Changing a minibinder against a BsuPI domain protein

The target is an intracellular proteinase inhibitor BsuPI domain-containing protein from a Chloroflexota bacterium.

Target sequence: MKKNSLTIRGCTTVPNRVHSGSNATQGQAIRWNIPISLLILVMSLLGCSRPSQPISSTGGIDYTTVEMWASSDCVQPGEHVQLRATVTNKGSQTQVVDLKDQPVLDIVFGNPGNPFRRWSNGRPLAPELTQLELKPGEFKTIEMDWVPDASIQGPIHIWALFLDRRGAFPTSPSVTVGVKYCPGPLSP

Starting binder, the first reference: QPYYRLFFRPEYRDEDGRRVRLEIPSYYFDREEFERDDGRGRRRRFREAFRHHMEEARRLAEEARRRGDYRAYWRYYHFYQTFRYYYEYYRHHQ

The predicted pose of the binder on its target:
Amino acid sequence: MKKNSLTIRGCTTVPNRVHSGSNATQGQAIRWNIPISLLILVMSLLGCSRPSQPISSTGGIDYTTVEMWASSDCVQPGEHVQLRATVTNKGSQTQVVDLKDQPVLDIVFGNPGNPFRRWSNGRPLAPELTQLELKPGEFKTIEMDWVPDASIQGPIHIWALFLDRRGAFPTSPSVTVGVKYCPGPLSP
Amino acid sequence: QPYYRLFFRPEYRDEDGRRVRLEIPSYYFDREEFERDDGRGRRRRFREAFRHHMEEARRLAEEARRRGDYRAYWRYYHFYQTFRYYYEYYRHHQ
């Protein structure tokens, strides 16, 4: 049961967003044979026919680097997405973070201030989550397997949340994974 | 150095499996001032950092669109939306 991975969904998921070309939207009645050819051409030109690809984003402060990685930028509901968040100390000094009531590194979904899912959900808030020591060159990685259900669709923002004493998140990179309708190059 | 450097470097793989790295210019803020600031001052610095990254991401998205690099356009536009969200968040917190 291979899901339909055609990119028509990605290129046509933002019809309400393109308001700049008012003259290009005159045709209301669509003849199937002509629109099919134009639709195929538009999808090909926009690159929406490509298979899903791994995606990552990196951010940091000074020599502390945080990466958010996903195995795919476009999936159907029920398909698996491997997620990985990594914090690395690329500096010359040991970094120590000791929180009491929050994980130092997490993967969060949606709005980071009010996420709908976290890697840390259901995990005891013990020292292996709330404390981190990284000597120069050391890193810590957390992973999860995500399977979006049928109620999830559209662009899902996924963040590697790293907390240190400086603040929650100029160091919180994110990726976007499209579920059912993949992000297109013309999305505003 | 007397500054903290905040950076953001998204990357992805193209259809051939090659890495494509996108770079948003770094933002710098004074280390001593940041360490002296209270929470309100630090929020103001983060708000300005996100405004800078938002503006740079928008500019880079437009440059990519003009050259027909729609994959880069989509990536920079995603980061524009991300930074805009955080800019608005810090505008509404004291």

All structures and outcomes here are computed, so each verdict reflects a predicted interface and not a measured affinity.

1. Q: Binder Arg75, in helix 3, has no steady target contact. What does R75Y do? A: The mutant is level by the score, so the reference stays. Tyr75 only grazes target Ile55, and binder Phe29 settles against target Ile61, apparently to little effect.

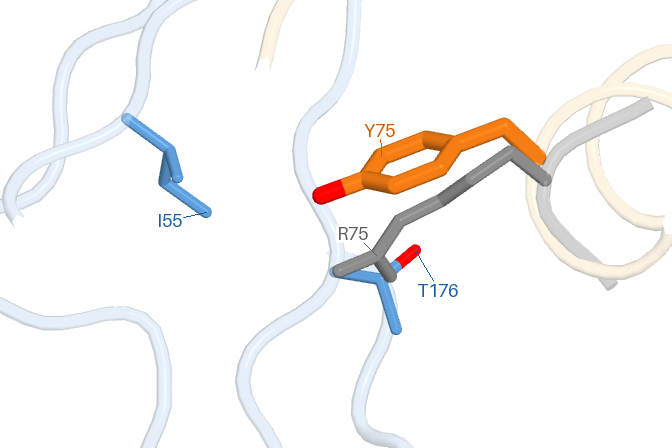
R75Y near target Ile55 and Thr176, with the old side chain gray, the new one orange and target residues blue. Each close-up shows one of several predicted models, with close polar atoms joined by dashes; the discussion ignores those that don't recur across predictions.

2. Q: Binder Phe29 brushes target Ile61, and Arg31 in helix 1 forms a salt bridge with target Asp62. How do F29K and R31M fare together? A: Predicted binding is weaker, and the mutant cannot be placed reliably. Methionine cannot form that salt bridge, though either change could be responsible.

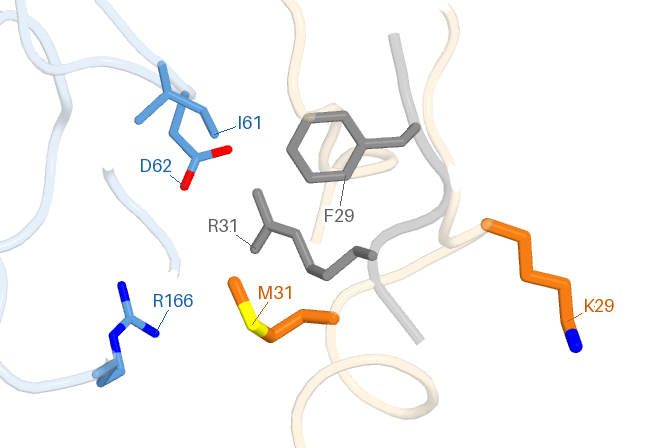
F29K and R31M with target Ile61, Asp62 and Arg166.

3. Q: What if R31N alone replaces the binder's partner for target Asp62? A: The change is computed to be unfavorable, again with an uncertain pose. Short, neutral asparagine suggests that this reference benefits from arginine's charge or reach.

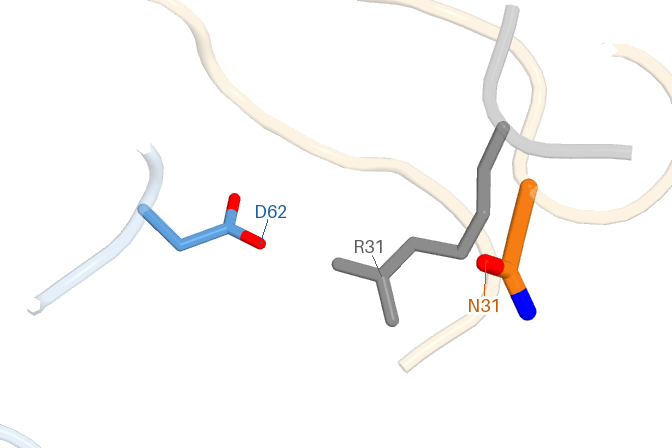
R31N beside target Asp62.

4. Q: Binder Tyr4 rests against target Asp62, Arg71 lies near the like-charged target Arg50, and Thr82 meets target Trp159. What follows from Y4K, R71K and T82D? A: The modelled interface deteriorates, leaving no dependable pose. Lys71 remains positive, and a carboxylate may suit the Trp159 ring poorly, but the three effects cannot be separated.

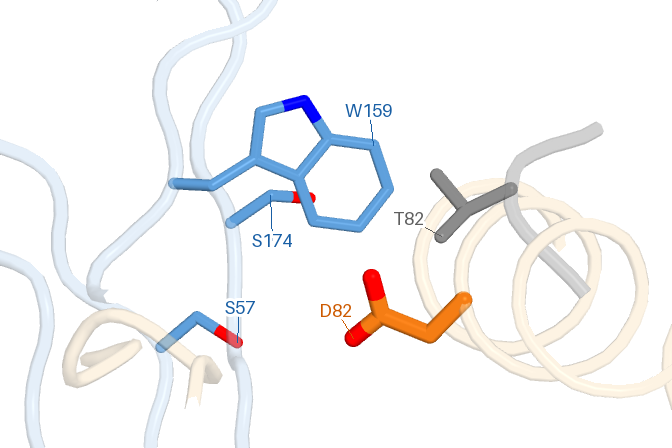
T82D, overlaid on the reference pose, with target Ser57, Trp159 and Ser174.

5. Q: In binder strand 1, Arg9 and Glu11 make backbone hydrogen bonds with target Thr58 and Ser56, while Tyr86 in helix 3 skims target Pro112. What about R9N, E11N and Y86L? A: Predicted binding is far weaker, with no trustworthy placement. Asparagine favors strands poorly and might loosen the backbone pairing, although Leu86 may also contribute.

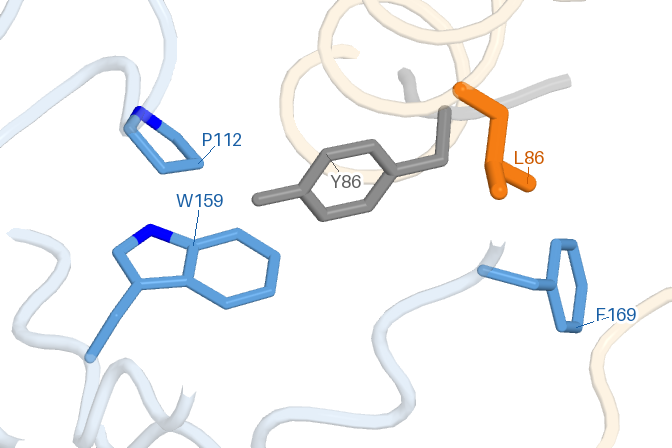
Y86L with target Pro112, Trp159 and Phe169.

6. Q: Binder Tyr4 lies against target Asp62. How does Y4E do by itself? A: It is inferior by the score, and its pose is unresolved. Glutamate could repel Asp62, but the mutant carrying Lys4 also lost ground, so the missing ring may matter too.

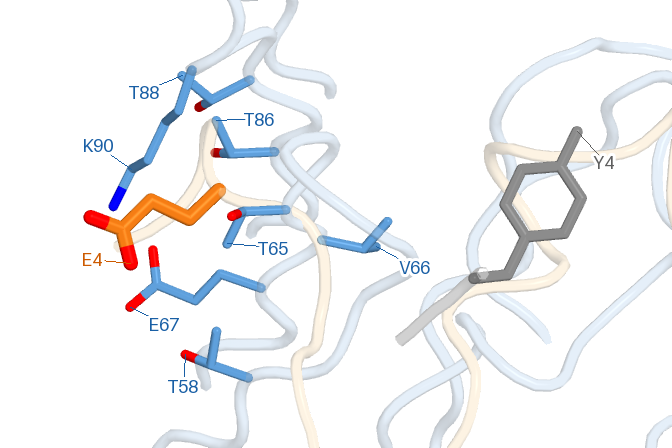
Y4E, overlaid on the reference pose, with target residues including Thr65, Glu67 and Lys90.

7. Q: Binder Glu15 lightly touches target Gln53, Phe79 grazes target Ser57 and Ser174, and Phe34 has no steady partner. What do E15Q, F34A and F79S bring? A: The modelled interface deteriorates, and no convincing pose emerges. Such faint contacts do not explain this; removing two rings may disturb the binder's own fold.

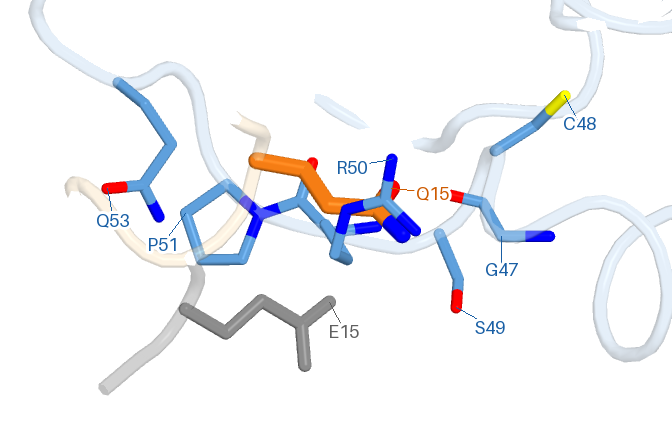
E15Q, overlaid on the reference pose, near target Arg50, Pro51 and Gln53.

8. Q: Binder Tyr86 makes only glancing contact with target Pro112. What does Y86M do? A: Predicted binding is stronger, and this mutant becomes the reference. Met86 nestles against target Trp159, and the pose shifts, bringing binder Tyr85 onto target His157 and Tyr89 onto target Pro112. A flexible, nonpolar side chain probably lets helix 3 settle onto this ring-rich surface.

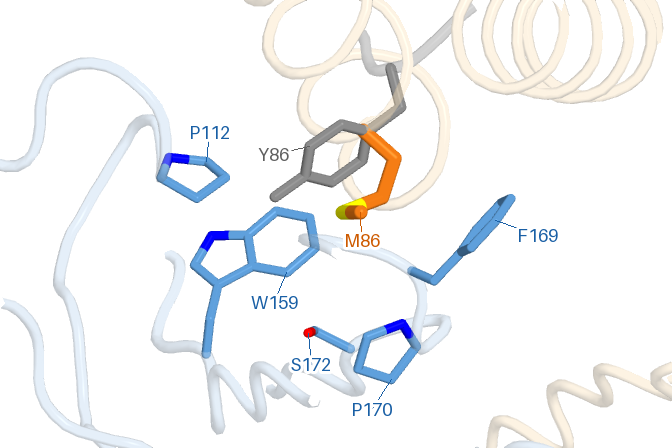
Y86M among target Pro112, Trp159, Phe169 and Pro170.

9. Q: Binder Glu15 now brushes target Arg9, Gly10 and Arg50, Trp74 covers target Gly184, and His78 hydrogen-bonds to target Thr176. How do E15R, W74N and H78F fare? A: The combination is computed to be unfavorable. Arg15 reaches target Pro185, but Asn74 and Phe78 only skim target Pro188 and Ser174, respectively. Losing the broad tryptophan ring or the hydrogen bond could be the cost.

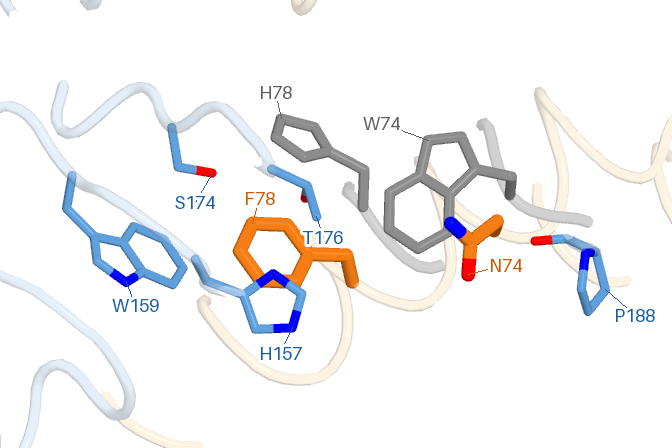
W74N and H78F with target His157, Ser174, Thr176 and Pro188.

10. Q: Binder Arg31 now only grazes target Asp62, Phe34 lies against target Arg166 and Phe169, and Phe46 also meets Phe169. What comes of R31A, F34L and F46W? A: The mutant is inferior by the score. In a shifted pose, Ala31 and Leu34 just brush target Arg165 and Ile61, and Trp46 has no steady contact. Lost aromatic packing around target Phe169 is a plausible cause.

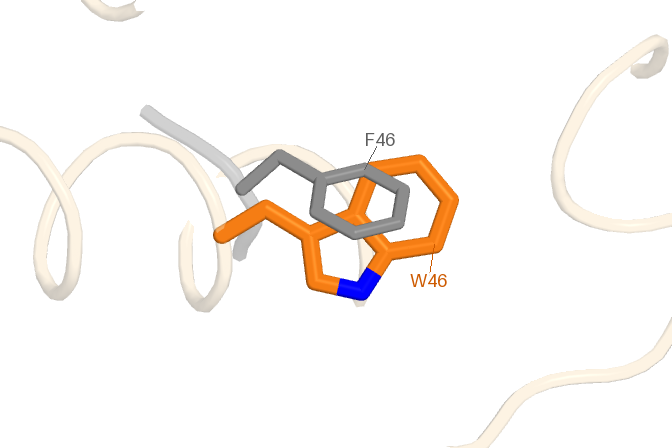
F46W, with no target residue close enough to be drawn.

11. Q: Binder Pro10 skims target Ser57 and Thr58, Asp37 has no steady partner, and Tyr85 contacts target Asn111, Pro112, His157 and Trp159. What do P10V, D37L and Y85M do? A: The modelled interface improves greatly, and all three enter the reference. The pose shifts, with Val10 against target Ile55, Met85 against target Pro112, His157 and Trp159, and Leu37 still unengaged. Valine suits a strand better than proline and methionine may fit more easily, but this mutant cannot apportion the credit.

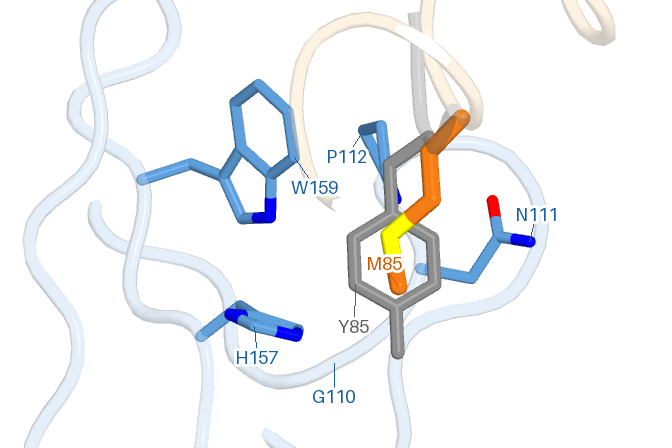
Y85M with target Asn111, Pro112, His157 and Trp159.

12. Q: Binder Phe7 spans target Thr58, Gly59, Gly60 and Thr65, Phe8 meets target Gly59, Thr171 and Pro173, and Glu15 has no steady contact. What about F7H, F8S and E15D? A: Predicted binding is much weaker. His7 keeps the backbone bond to target Gly60 but loses both threonines, Ser8 hardly reaches the target, Asp15 stays free, and the pose moves. Glycines leave flat, exposed backbone that the phenylalanine rings probably cover better.

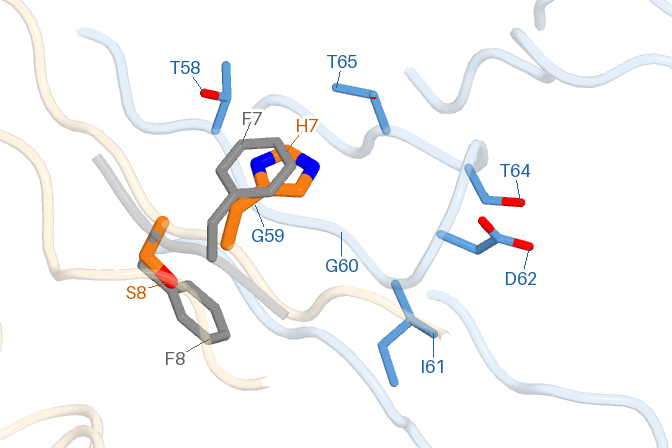
F7H and F8S along target Thr58, Gly59, Gly60 and Thr65.

13. Q: Binder Arg75 now touches target Ile55 and forms a salt bridge with target Asp73, while His78 rests on target Thr176. How do R75N and H78N fare? A: The pair is computed to be favorable and joins the reference. Asn75 just grazes Ile55, and Asn78 stays on Thr176. Binder Arg71 takes over the salt bridge, and Trp74 gains target Pro155. Smaller side chains may let these neighbors settle, though neither change is isolated.

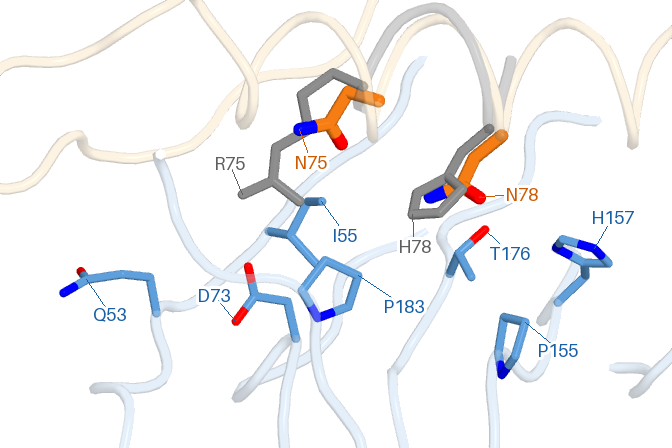
R75N and H78N with target Ile55, Asp73, Pro155 and Thr176.

14. Q: Binder Met85 sits among target Asn111, Pro112, His157 and Trp159. What happens when M85Y restores tyrosine? A: The mutant is inferior by the score. Tyr85 gains target Phe169 and a hydrogen bond to the target Gly113 backbone, but leaves Asn111 and His157. Binder Leu6 and Phe8 also lose target Thr171 and Pro173. The rigid ring seems to unseat other contacts, which supports a role for Met85 in mutant 11.

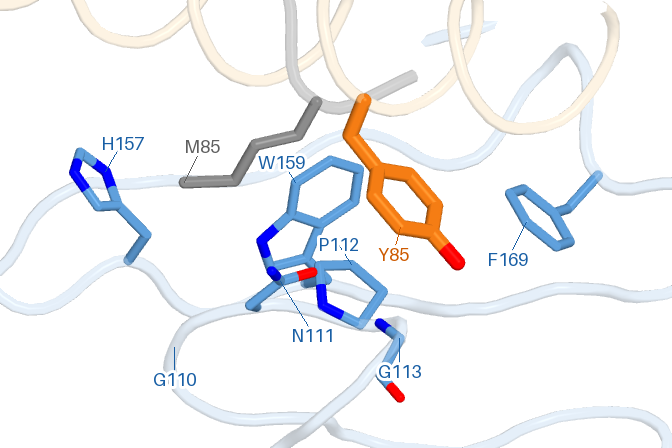
M85Y with target Pro112, Gly113, His157, Trp159 and Phe169.

15. Q: Binder Tyr89 leans on target Gly113 and Phe169. What does Y89E do? A: Predicted binding is weaker. Glu89 finds no steady partner, and binder Thr82 loses its packing against target His157 and Trp159, despite a new hydrogen bond to His157. A carboxylate probably prefers water to this largely nonpolar patch.

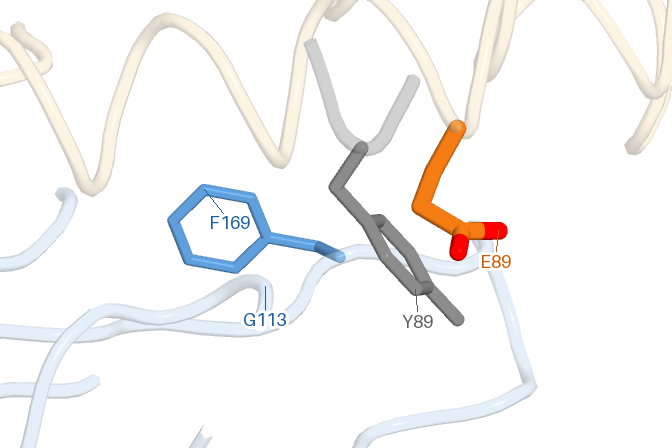
Y89E near target Gly113 and Phe169.

16. Q: Binder Phe7 covers target Gly59, Gly60 and Thr65, and Tyr89 meets target Gly113 and Phe169. What results from F7V and Y89I? A: The modelled interface deteriorates. Ile89 keeps both partners and adds target Pro112, whereas Val7 retains only the backbone bond to target Gly60. The missing ring at position 7 is the likelier cause, though this is not tested alone.

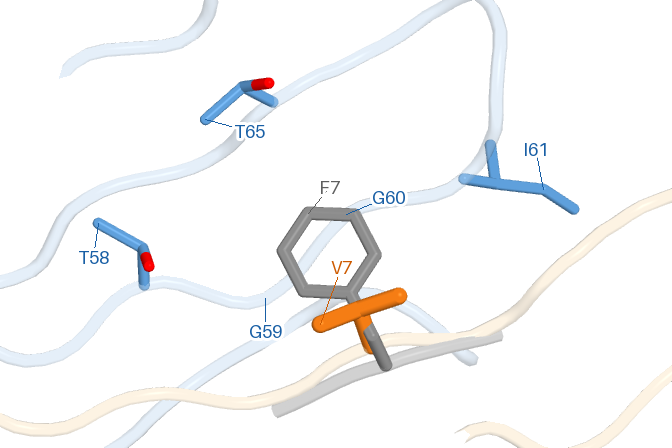
F7V beside target Gly59, Gly60 and Thr65.

The best design is mutant 13, carrying P10V, D37L, R75N, H78N, Y85M and Y86M. Its interface is confidently modelled, and its predicted binding is far stronger than the starting binder's.

Final sequence: QPYYRLFFRVEYRDEDGRRVRLEIPSYYFDREEFERLDGRGRRRRFREAFRHHMEEARRLAEEARRRGDYRAYWNYYNFYQTFRMMYEYYRHHQ

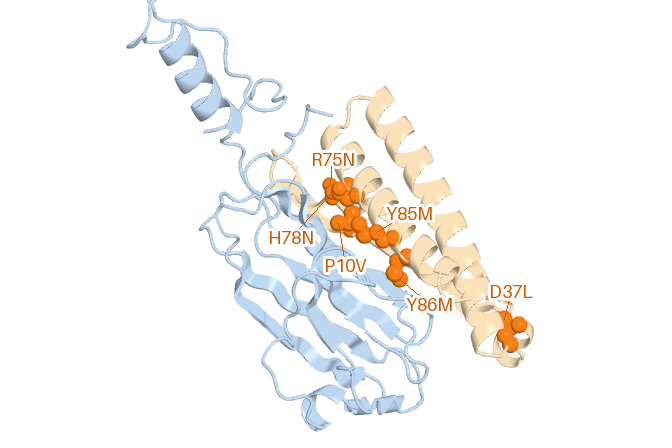
The final complex, with the target pale blue, the binder pale orange and side chains that differ from the start as orange spheres.

The predictions favor a binder whose first strand pairs with target Ser56, Thr58 and Gly60 through the backbone of positions 11, 9 and 7. That strand appears to suit aromatic rings at 4, 7 and 8, and valine at 10 beside target Ile55.

In binder helix 3, they favor flexible, nonpolar methionines at 85 and 86 around target Trp159, and an uncharged, bulky residue at 89 against target Phe169. With less direct support, they favor Trp74 against target Pro155 and Pro183, small polar residues at 75 and 78, and an arginine within reach of target Asp73. In helix 2, binder Phe46 and Phe50 add cover over target Pro170.

The predictions disfavor glutamate at binder positions 4 and 89, tyrosine at 85 and 86 and, in the starting pose, asparagine at 31. Mutants that strip aromatic rings from the pairing strand also fare worse, even where its backbone bond to target Gly60 survives.